# Mutating an antibody Fv against a RecJ OB domain-containing protein

The target is a RecJ OB domain-containing protein from Secundilactobacillus, possibly just one domain of it. The antibody sits on a charged surface made mostly of loops and strands. All structures and binding outcomes here come from a model, and none has been measured.

Target sequence: MNNIDNYGLNGTLVNEPKLVRNDPPAIVFKVQYNEQVLNCFMTRHALNFLYEGHPGDKIALYGHINEHHQFVVQKALVQPRLELF

Starting Fv: VH: EVQLQESGPSLVKPSQTLSLTCSVTGDSVTSFDLSWIRKFPGNKLEYMGYINRRGRTHYHPSLKSRISITRDTSKNQYYLQLNSVTTEDTATYYCASLRLDVWGAGTTVTVSS VL: DIVLTQSPATLSVTPGDSVSLSCRASQSIDDYLHWYQQKSHESPRLLIKYASTLLSGIPSRFSGSGSGTDFTLSINSVETEDFGMYFCQQSDRLSYTFGGGTKLEIK

This is the structural model for those sequences.
């Protein structure tokens, strides 16, 4: 089994996260990163992100691409909007 | 229960700015996401743009240069501004929460000299 | 931009007929496809969400199927109140889009 190196990226949530498994919880969602749309899969803390993520949000992701071309999400944070003025 | 109501002028002259208000009752504009959608003569729907509960916006690419969607949390209202209108912007305009399936009744705007 | 192509543009039927309306996406949208009905002088009403989930209060003669790029709305035994416009809408990614619509009219 190969080592999996996780990395961070910043993107825009482009659809509503959807619950695809109840136990343990798993969600899928899509994030625009540069010119590509990442297919994200998340289990750790999935229910928190299911309710926190809204389309249009800026998202900091930490994870890796698996062999099925999914971004397997270890951490996802909704970035606060900068309120300048 | 959430209710949405559009308001604004029914007639706008070409080259002017169309400004519409969506008034919200039953919940706060900071609690849900809001879409602006219009229906042209001939029964075509166009998704114009979107503002989420955090105030982030996303616009249809064909409108991006002339559309603005904003809100006022103290008045509990959303706003649509469409600059440089032409007769092709004549339509019925809706504000809607697609997640809740709640639509305003729509307001018809005619663009004519 | 994801284009949704609805066919036919107009469907003329007699009450009691069963019909199918097509919506095709320009790229896969998984099951992020929703069906709306709009009657004259009314706002759109959601019938089916996520391709196949019928909303509460919608008659069971309505059903939806499909995933990926090809989707179908079926009406089993059309009733007089079903005539009007039908739109598909994708929520796979912003900007969301609507199909061009199918008009269901009495023959």
């Amino acid at each position: 089994m190969n080592n999996i190196d996780n990395y961070g990226l910043n993107g825009t949530l482009v659809n509503e996260p959807k619950l695809v498994r109840n136990d343990p919880p798993a969600i899928v969602f899509k994030v625009q990163y540069n010119e590509q749309v990442l297919n994200c899969f998340m289990t750790r803390h999935a229910l928190n992100f299911l309710y926190e993520g809204h389309p249009g949000d800026k998202i900091a992701l930490y994870g890796h691409i698996n062999e099925h071309h999914q971004f397997v999400v270890q951490k996802a944070l909704v970035q606060p909007r900068l309120e300048l003025f | 229960e959430v209710q949405l109501q559009e308001s604004g002028p029914s007639l706008v002259k070409p080259s002017q700015t169309l400004s519409l208000t969506c008034s919200v009752t039953g919940d706060s504009v900071t609690s849900f996401d809001l879409s602006w959608i219009r229906k042209f003569p001939g029964n075509k729907l166009e998704y114009m743009g979107y503002i989420n509960r955090r105030g982030r916006t996303h616009y249809h690419p064909s409108l991006k240069s002339r559309i603005s969607i904003t809100r006022d949390t103290s008045k509990n209202q959303y706003y649509l501004q469409l600059n440089s209108v032409t007769t092709e912007d004549t339509a019925t305009y809706y504000c809607a929460s697609l997640r809740l399936d709640v639509w305003g009744a729509g307001t018809t705007v005619t663009v004519s000299s | 931009d994801i284009v949704l192509t609805q066919s036919p543009a107009t469907l003329s039927v007699t009450p009691g007929d069963s019909v199918s309306l097509s919506c095709r996406a320009s790229q896969s949208i998984d099951d992020y496809l929703h069906w709306y009905q709009q009657k004259s002088h009314e706002s759109p009403r959601l019938l089916i969400k996520y391709a196949s989930t019928l909303l509460s209060g919608i008659p069971s003669r309505f059903s939806g199927s499909g995933s990926g790029t090809d989707f179908t709305l079926s009406i089993n035994s059309v009733e007089t109140e079903d005539f009007g416009m039908y739109f598909c809408q994708q929520s796979d990614r912003l900007s969301y889009t609507f199909g061009g619509g199918t008009k269901l009219e009495i023959k």

Binder residues are labelled HC (heavy chain) or LC (light chain) and numbered sequentially along each chain; unlabelled residues are the target's. HC CDR-H2 faces E52, H54 to K58 and V78 to R81, while the LC loops cover V14 to E16, K18, K30 and V37. Each mutant is built on the best design so far, the baseline.

## LC Y50W/L94I

LC Y50 lies against K18. LC L94 touches P55 and makes a main-chain hydrogen bond with V14. The mutant is predicted to bind about as well as the baseline, which stays.

LC W50 still covers K18, and LC I94 keeps its contacts and adds packing on V14. These conservative swaps seem to preserve each residue's role, although the LC D30 salt bridge to K30 and the LC Y32 contact with N15 disappear.

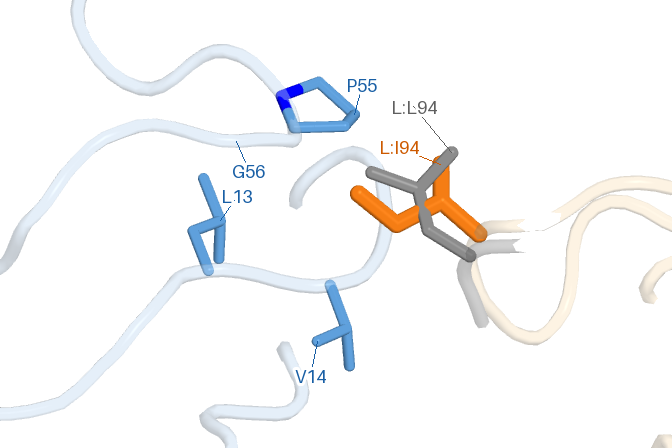
LC L94I beside V14 and P55, with the old side chain gray, the new one orange and target residues blue. Dashes in these pictures mark polar contacts in a single prediction; only those that persist from model to model count as bonds in the text.

## HC N52Y/R54Y/T57I

HC N52 hydrogen-bonds to D57 and the P55 backbone, HC R54 forms salt bridges with E52 and D57, and HC T57 has no steady contact. In the model, this form performs far worse than the baseline.

No reliable pose emerges. Two bulky rings probably suit this acidic patch poorly, but the mutations cannot be separated.

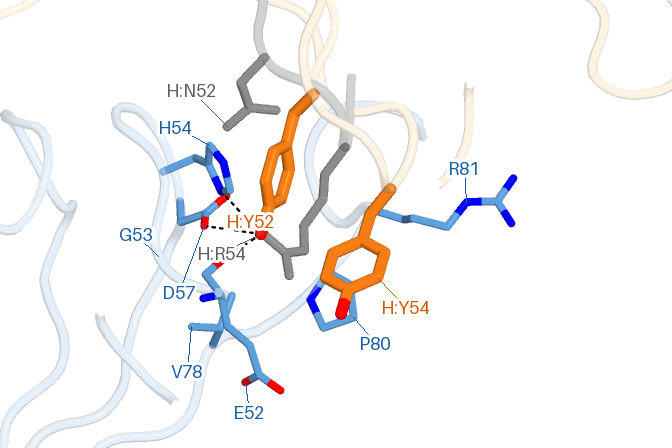
HC N52Y/R54Y near E52, H54 and D57.

## HC R99M and LC D92W

HC R99 pairs with E16. LC D92 pairs with K30, and its backbone bonds to N15. With both mutations in place, predicted binding is much weaker.

The model cannot place the mutant with confidence. Two charge pairs are removed at once, and either loss, or the tryptophan's bulk, could be responsible.

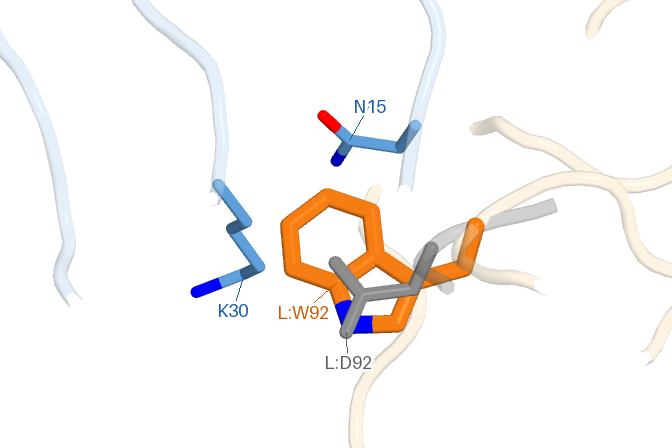
LC D92W near N15 and K30.

## HC N52Y and LC R93S

HC N52 bonds to P55 and D57, while LC R93 rests on V14 and V37, close to the like charge of K30. Following these mutations, the modelled complex is far less stable.

The pose is uncertain. Serine would relieve the repulsion but give up the packing, and tyrosine may again be too large for HC 52.

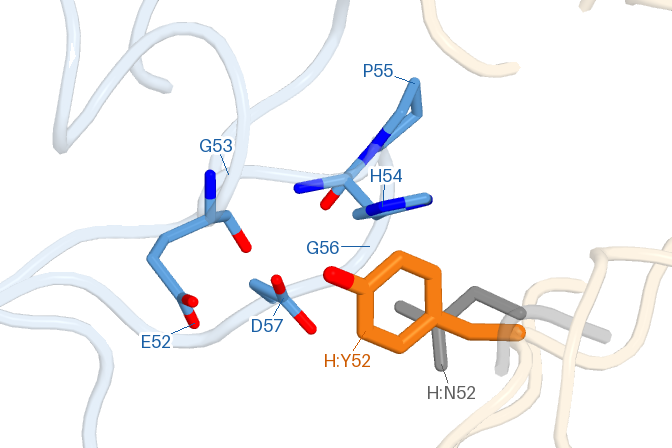
HC N52Y, overlaid on the baseline pose, near H54, P55 and D57.

## HC R54Y and LC D92N

HC R54 bridges E52 and D57, and LC D92 pairs with K30. The two mutations appear strongly detrimental to predicted binding.

HC Y54 packs against D57, V78 and P80, and LC N92 still touches K30, but neither can form a salt bridge. HC R53 switches its charge pairing from E52 to D57, and hydrogen bonds to P55 and N15 are lost. Packing seems a poor substitute for complementary charge.

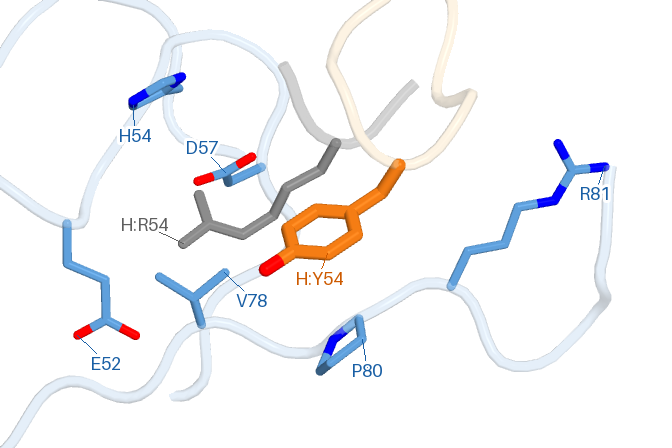
HC R54Y among E52, D57, V78 and P80.

## HC Y50V and LC L94H

HC Y50 and LC L94 both touch P55, and they hydrogen-bond to the backbones of P55 and V14 respectively. The mutant is predicted to be a much worse binder than the baseline.

It has no dependable pose. Valine may be too short to reach P55, and histidine too polar for this hydrophobic spot.

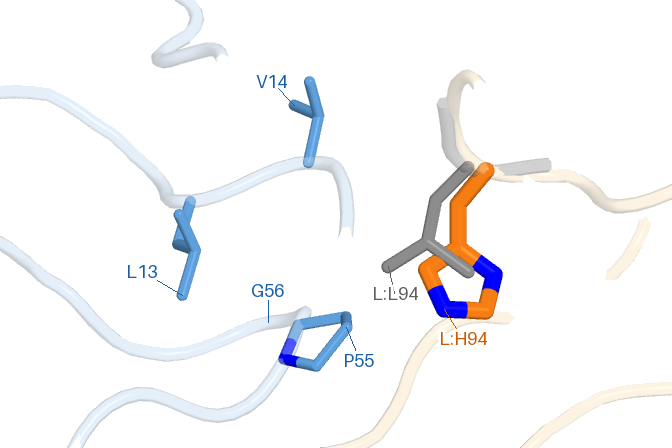
LC L94H near V14 and P55.

## LC D30L/Y32S

LC D30 pairs with K30. LC Y32 lies against N15 and K18 and bonds to the E16 backbone. This form is computed to perform far below the baseline.

LC L30 only grazes K30, and LC S32 has no steady contact. HC D33 also loses H54, and HC R53 its salt bridge with E52. The missing acid may contribute, but LC Y50W/L94I lost the same K30 bridge without penalty, so that alone is an incomplete explanation.

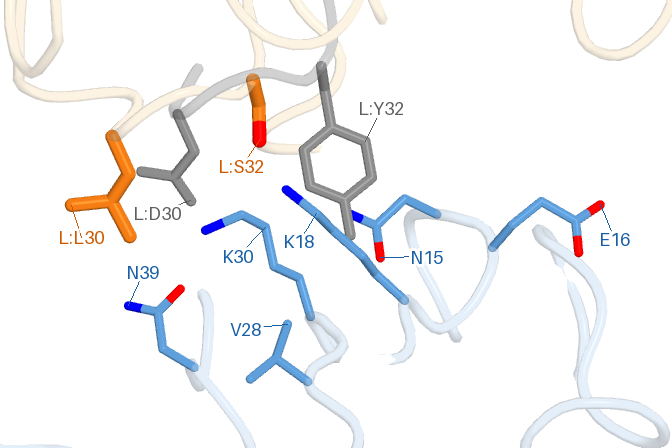
LC D30L/Y32S near N15, E16, K18 and K30.

## HC R99G and LC Y32A/L94I

HC R99 and LC Y32 both engage E16, and LC L94 sits by V14 and P55. With these three mutations, the Fv is predicted to bind better, and it becomes the baseline.

LC I94 again adds packing on V14, but HC G99 and LC A32 make no steady contact. HC D33 leaves H54 and sits near the like-charged E16, and HC R53 loses its E52 bridge. These contacts do not explain the gain, though the two large side chains are evidently dispensable in this combination.

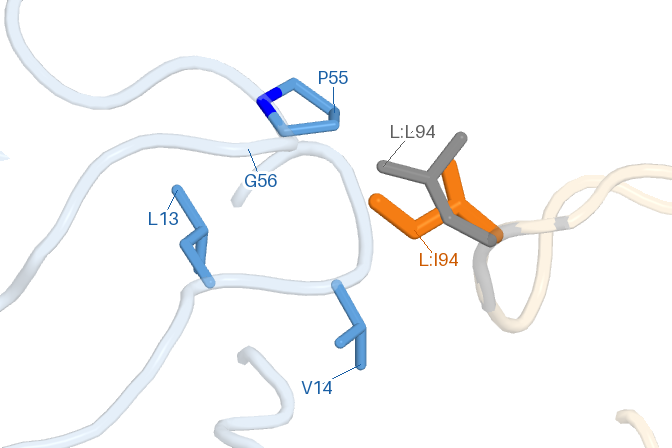
LC L94I beside L13, V14 and P55.

## HC D33S/Y50I and LC Y50L

HC D33 is near E16, HC Y50 packs on and bonds to P55, and LC Y50 now only brushes E16 and K18. After mutation, the complex is predicted to be less stable than the new baseline.

None of the replacements holds a steady contact. HC R56 gains a bond to the Q79 backbone, while LC D30 loses K30. Any relief of repulsion seems outweighed by the combined losses.

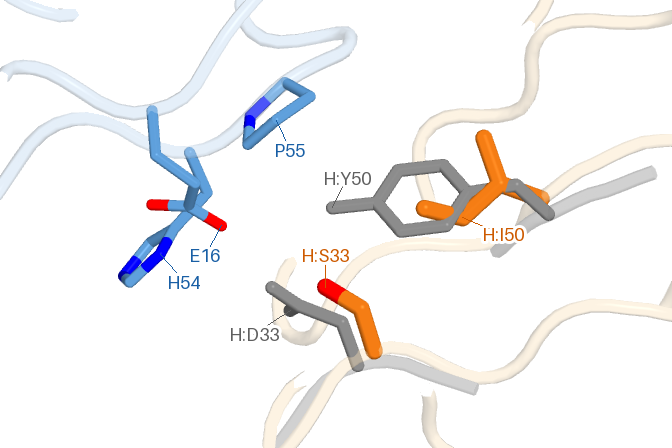
HC D33S/Y50I near E16, H54 and P55.

## LC D31S/S91R/I94P

LC D31 pairs with K18, LC S91 grazes N15, and LC I94 bonds to the V14 backbone. Together the mutations appear detrimental in the model.

LC S31 reduces the salt bridge to a hydrogen bond, and LC R91 still hardly reaches N15. LC P94 packs on V14 but, lacking an amide hydrogen, loses the main-chain bond. LC Y96 picks up a bond to V14, yet LC D92 and LC R93 lose contacts, suggesting a disturbed CDR-L3.

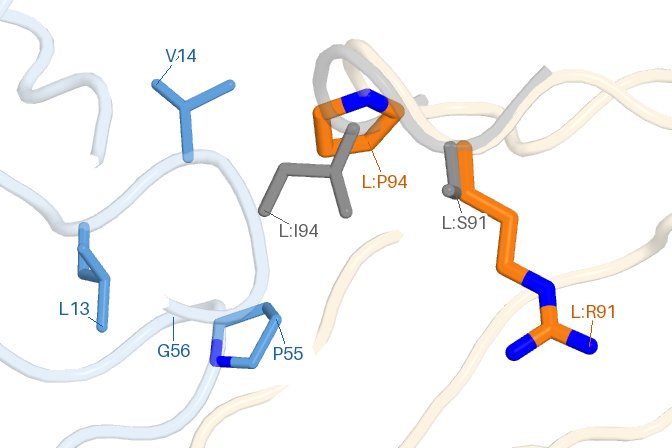
LC S91R/I94P with target residues L13, V14 and P55.

## HC Y50I/R54T

HC Y50 holds P55, and HC R54 spans E52, D57 and V78. The mutant is predicted to be a worse binder than the baseline.

HC I50 has no steady contact, and HC T54 manages only a hydrogen bond to D57. New contacts from HC N52 to H54 and HC R56 to Q79 apparently cannot make up for the lost salt bridges.

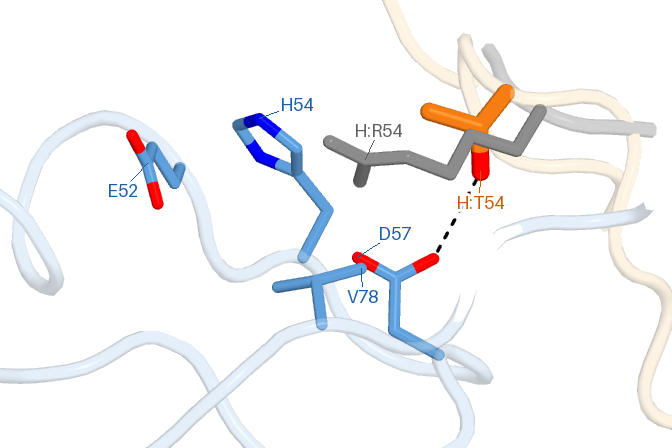
HC R54T near E52, D57 and V78.

## HC Y50I/R53N

HC Y50 holds P55, while HC R53 now only packs against H54. In the model, this form outperforms the baseline and replaces it.

HC I50 just brushes P55, but HC N53 both packs on and hydrogen-bonds to H54. HC D33 regains H54, and HC N52 touches it too. Since HC Y50I also occurs in two weaker mutants, the closer polar fit around H54 is the likelier source of the gain, although HC R53N is never tested alone.

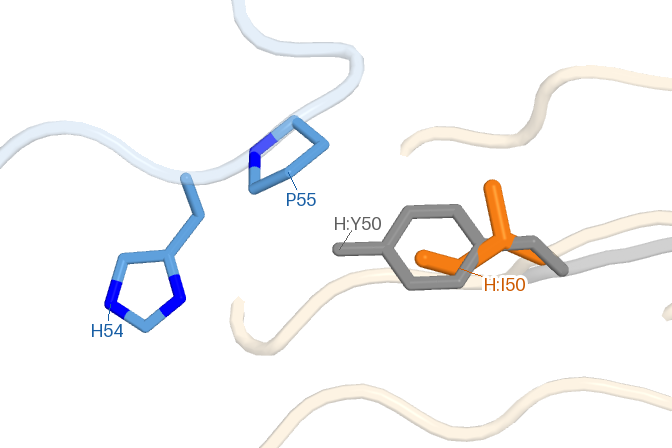
HC Y50I near H54 and P55.

## HC I50V and LC R93K

HC I50 grazes P55, and LC R93 lies across V14 and V37. With these mutations, the Fv is expected to bind far more weakly than the updated baseline.

No trustworthy pose is found, so contacts cannot explain why such mild swaps cost so much. Valine at HC 50 and loss of LC R93 have each featured in an earlier steep drop, leaving both suspect.

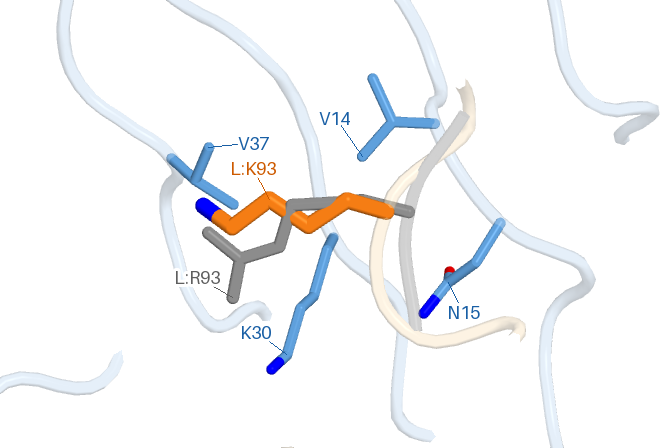
LC R93K, overlaid on the baseline pose, near V14, K30 and V37.

## LC D30W/D92V

Both LC aspartates form salt bridges with K30. Following their replacement, the computed complex is much less stable.

The model settles on no clear pose. Hydrophobic residues would leave K30 without either acidic partner, a plausible cause.

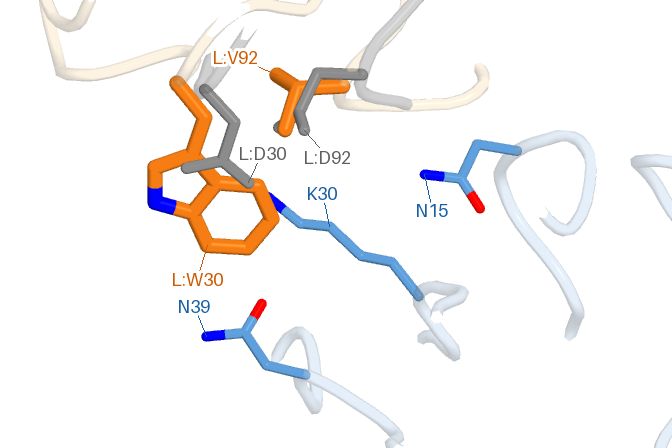
LC D30W/D92V, overlaid on the baseline pose, near N15, K30 and N39.

## HC G55D and LC S91N

The HC G55 backbone bonds to R81, and LC S91 grazes N15. These mutations appear to weaken predicted binding, so the baseline stands.

HC D55 keeps the bond and adds packing and a salt bridge with R81, while LC N91 stays marginal. However, HC R54 loses a backbone bond to R81, HC R56 its bond to Q79, and LC R93 its contact with V37. Glycine may allow a loop shape worth more than the added charge pair, though the LC mutation could also be responsible.

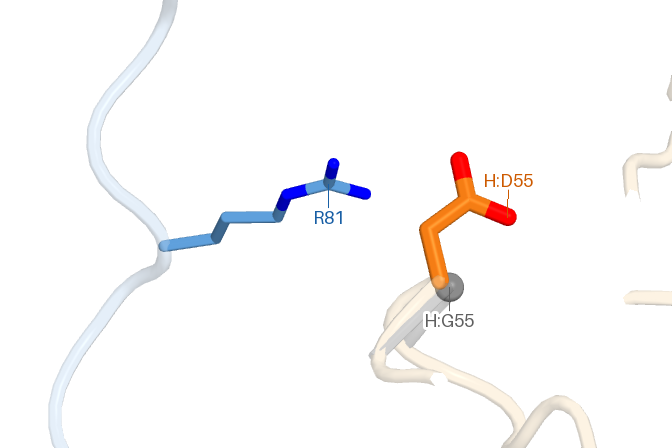
HC G55D beside R81.

## The final design

The best design carries HC Y50I/R53N/R99G and LC Y32A/L94I. It is predicted to bind better than the start, with moderate confidence in the interface.

Final Fv: VH: EVQLQESGPSLVKPSQTLSLTCSVTGDSVTSFDLSWIRKFPGNKLEYMGIINNRGRTHYHPSLKSRISITRDTSKNQYYLQLNSVTTEDTATYYCASLGLDVWGAGTTVTVSS VL: DIVLTQSPATLSVTPGDSVSLSCRASQSIDDALHWYQQKSHESPRLLIKYASTLLSGIPSRFSGSGSGTDFTLSINSVETEDFGMYFCQQSDRISYTFGGGTKLEIK

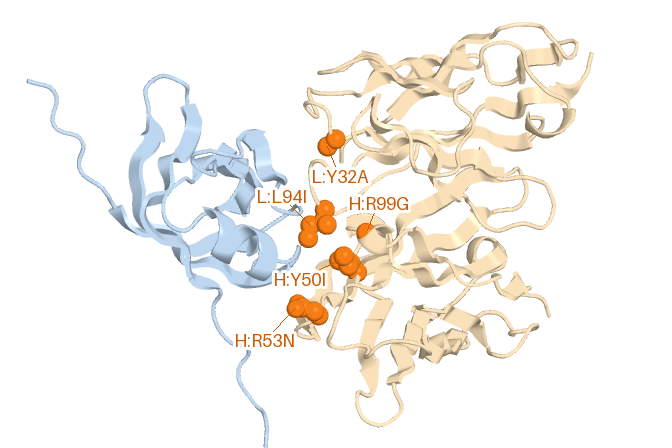
The final complex, with the target pale blue, the binder pale orange and side chains that differ from the start as orange spheres.

## What this target wants

These preferences are inferences, because every mutant combines several changes. On the HC, the predictions favor R54 against E52 and D57, and compact polar side chains around H54, supplied by HC D33, N52 and N53. HC G55 and R56 hold the stretch from Q79 to R81.

On the LC, they favor acids at 30 and 92 for K30 and at 31 for K18. LC R93 covers V14 and V37, and an aliphatic residue at LC 94 packs by V14 and P55 while keeping its main-chain bond. Large side chains at HC 99 and LC 32 need not be retained.

The predictions argue against tyrosine at HC 52, valine at HC 50, histidine or proline at LC 94, and neutralizing HC R54 or the acids around K30. An added salt bridge may not pay if neighbouring backbone bonds are lost.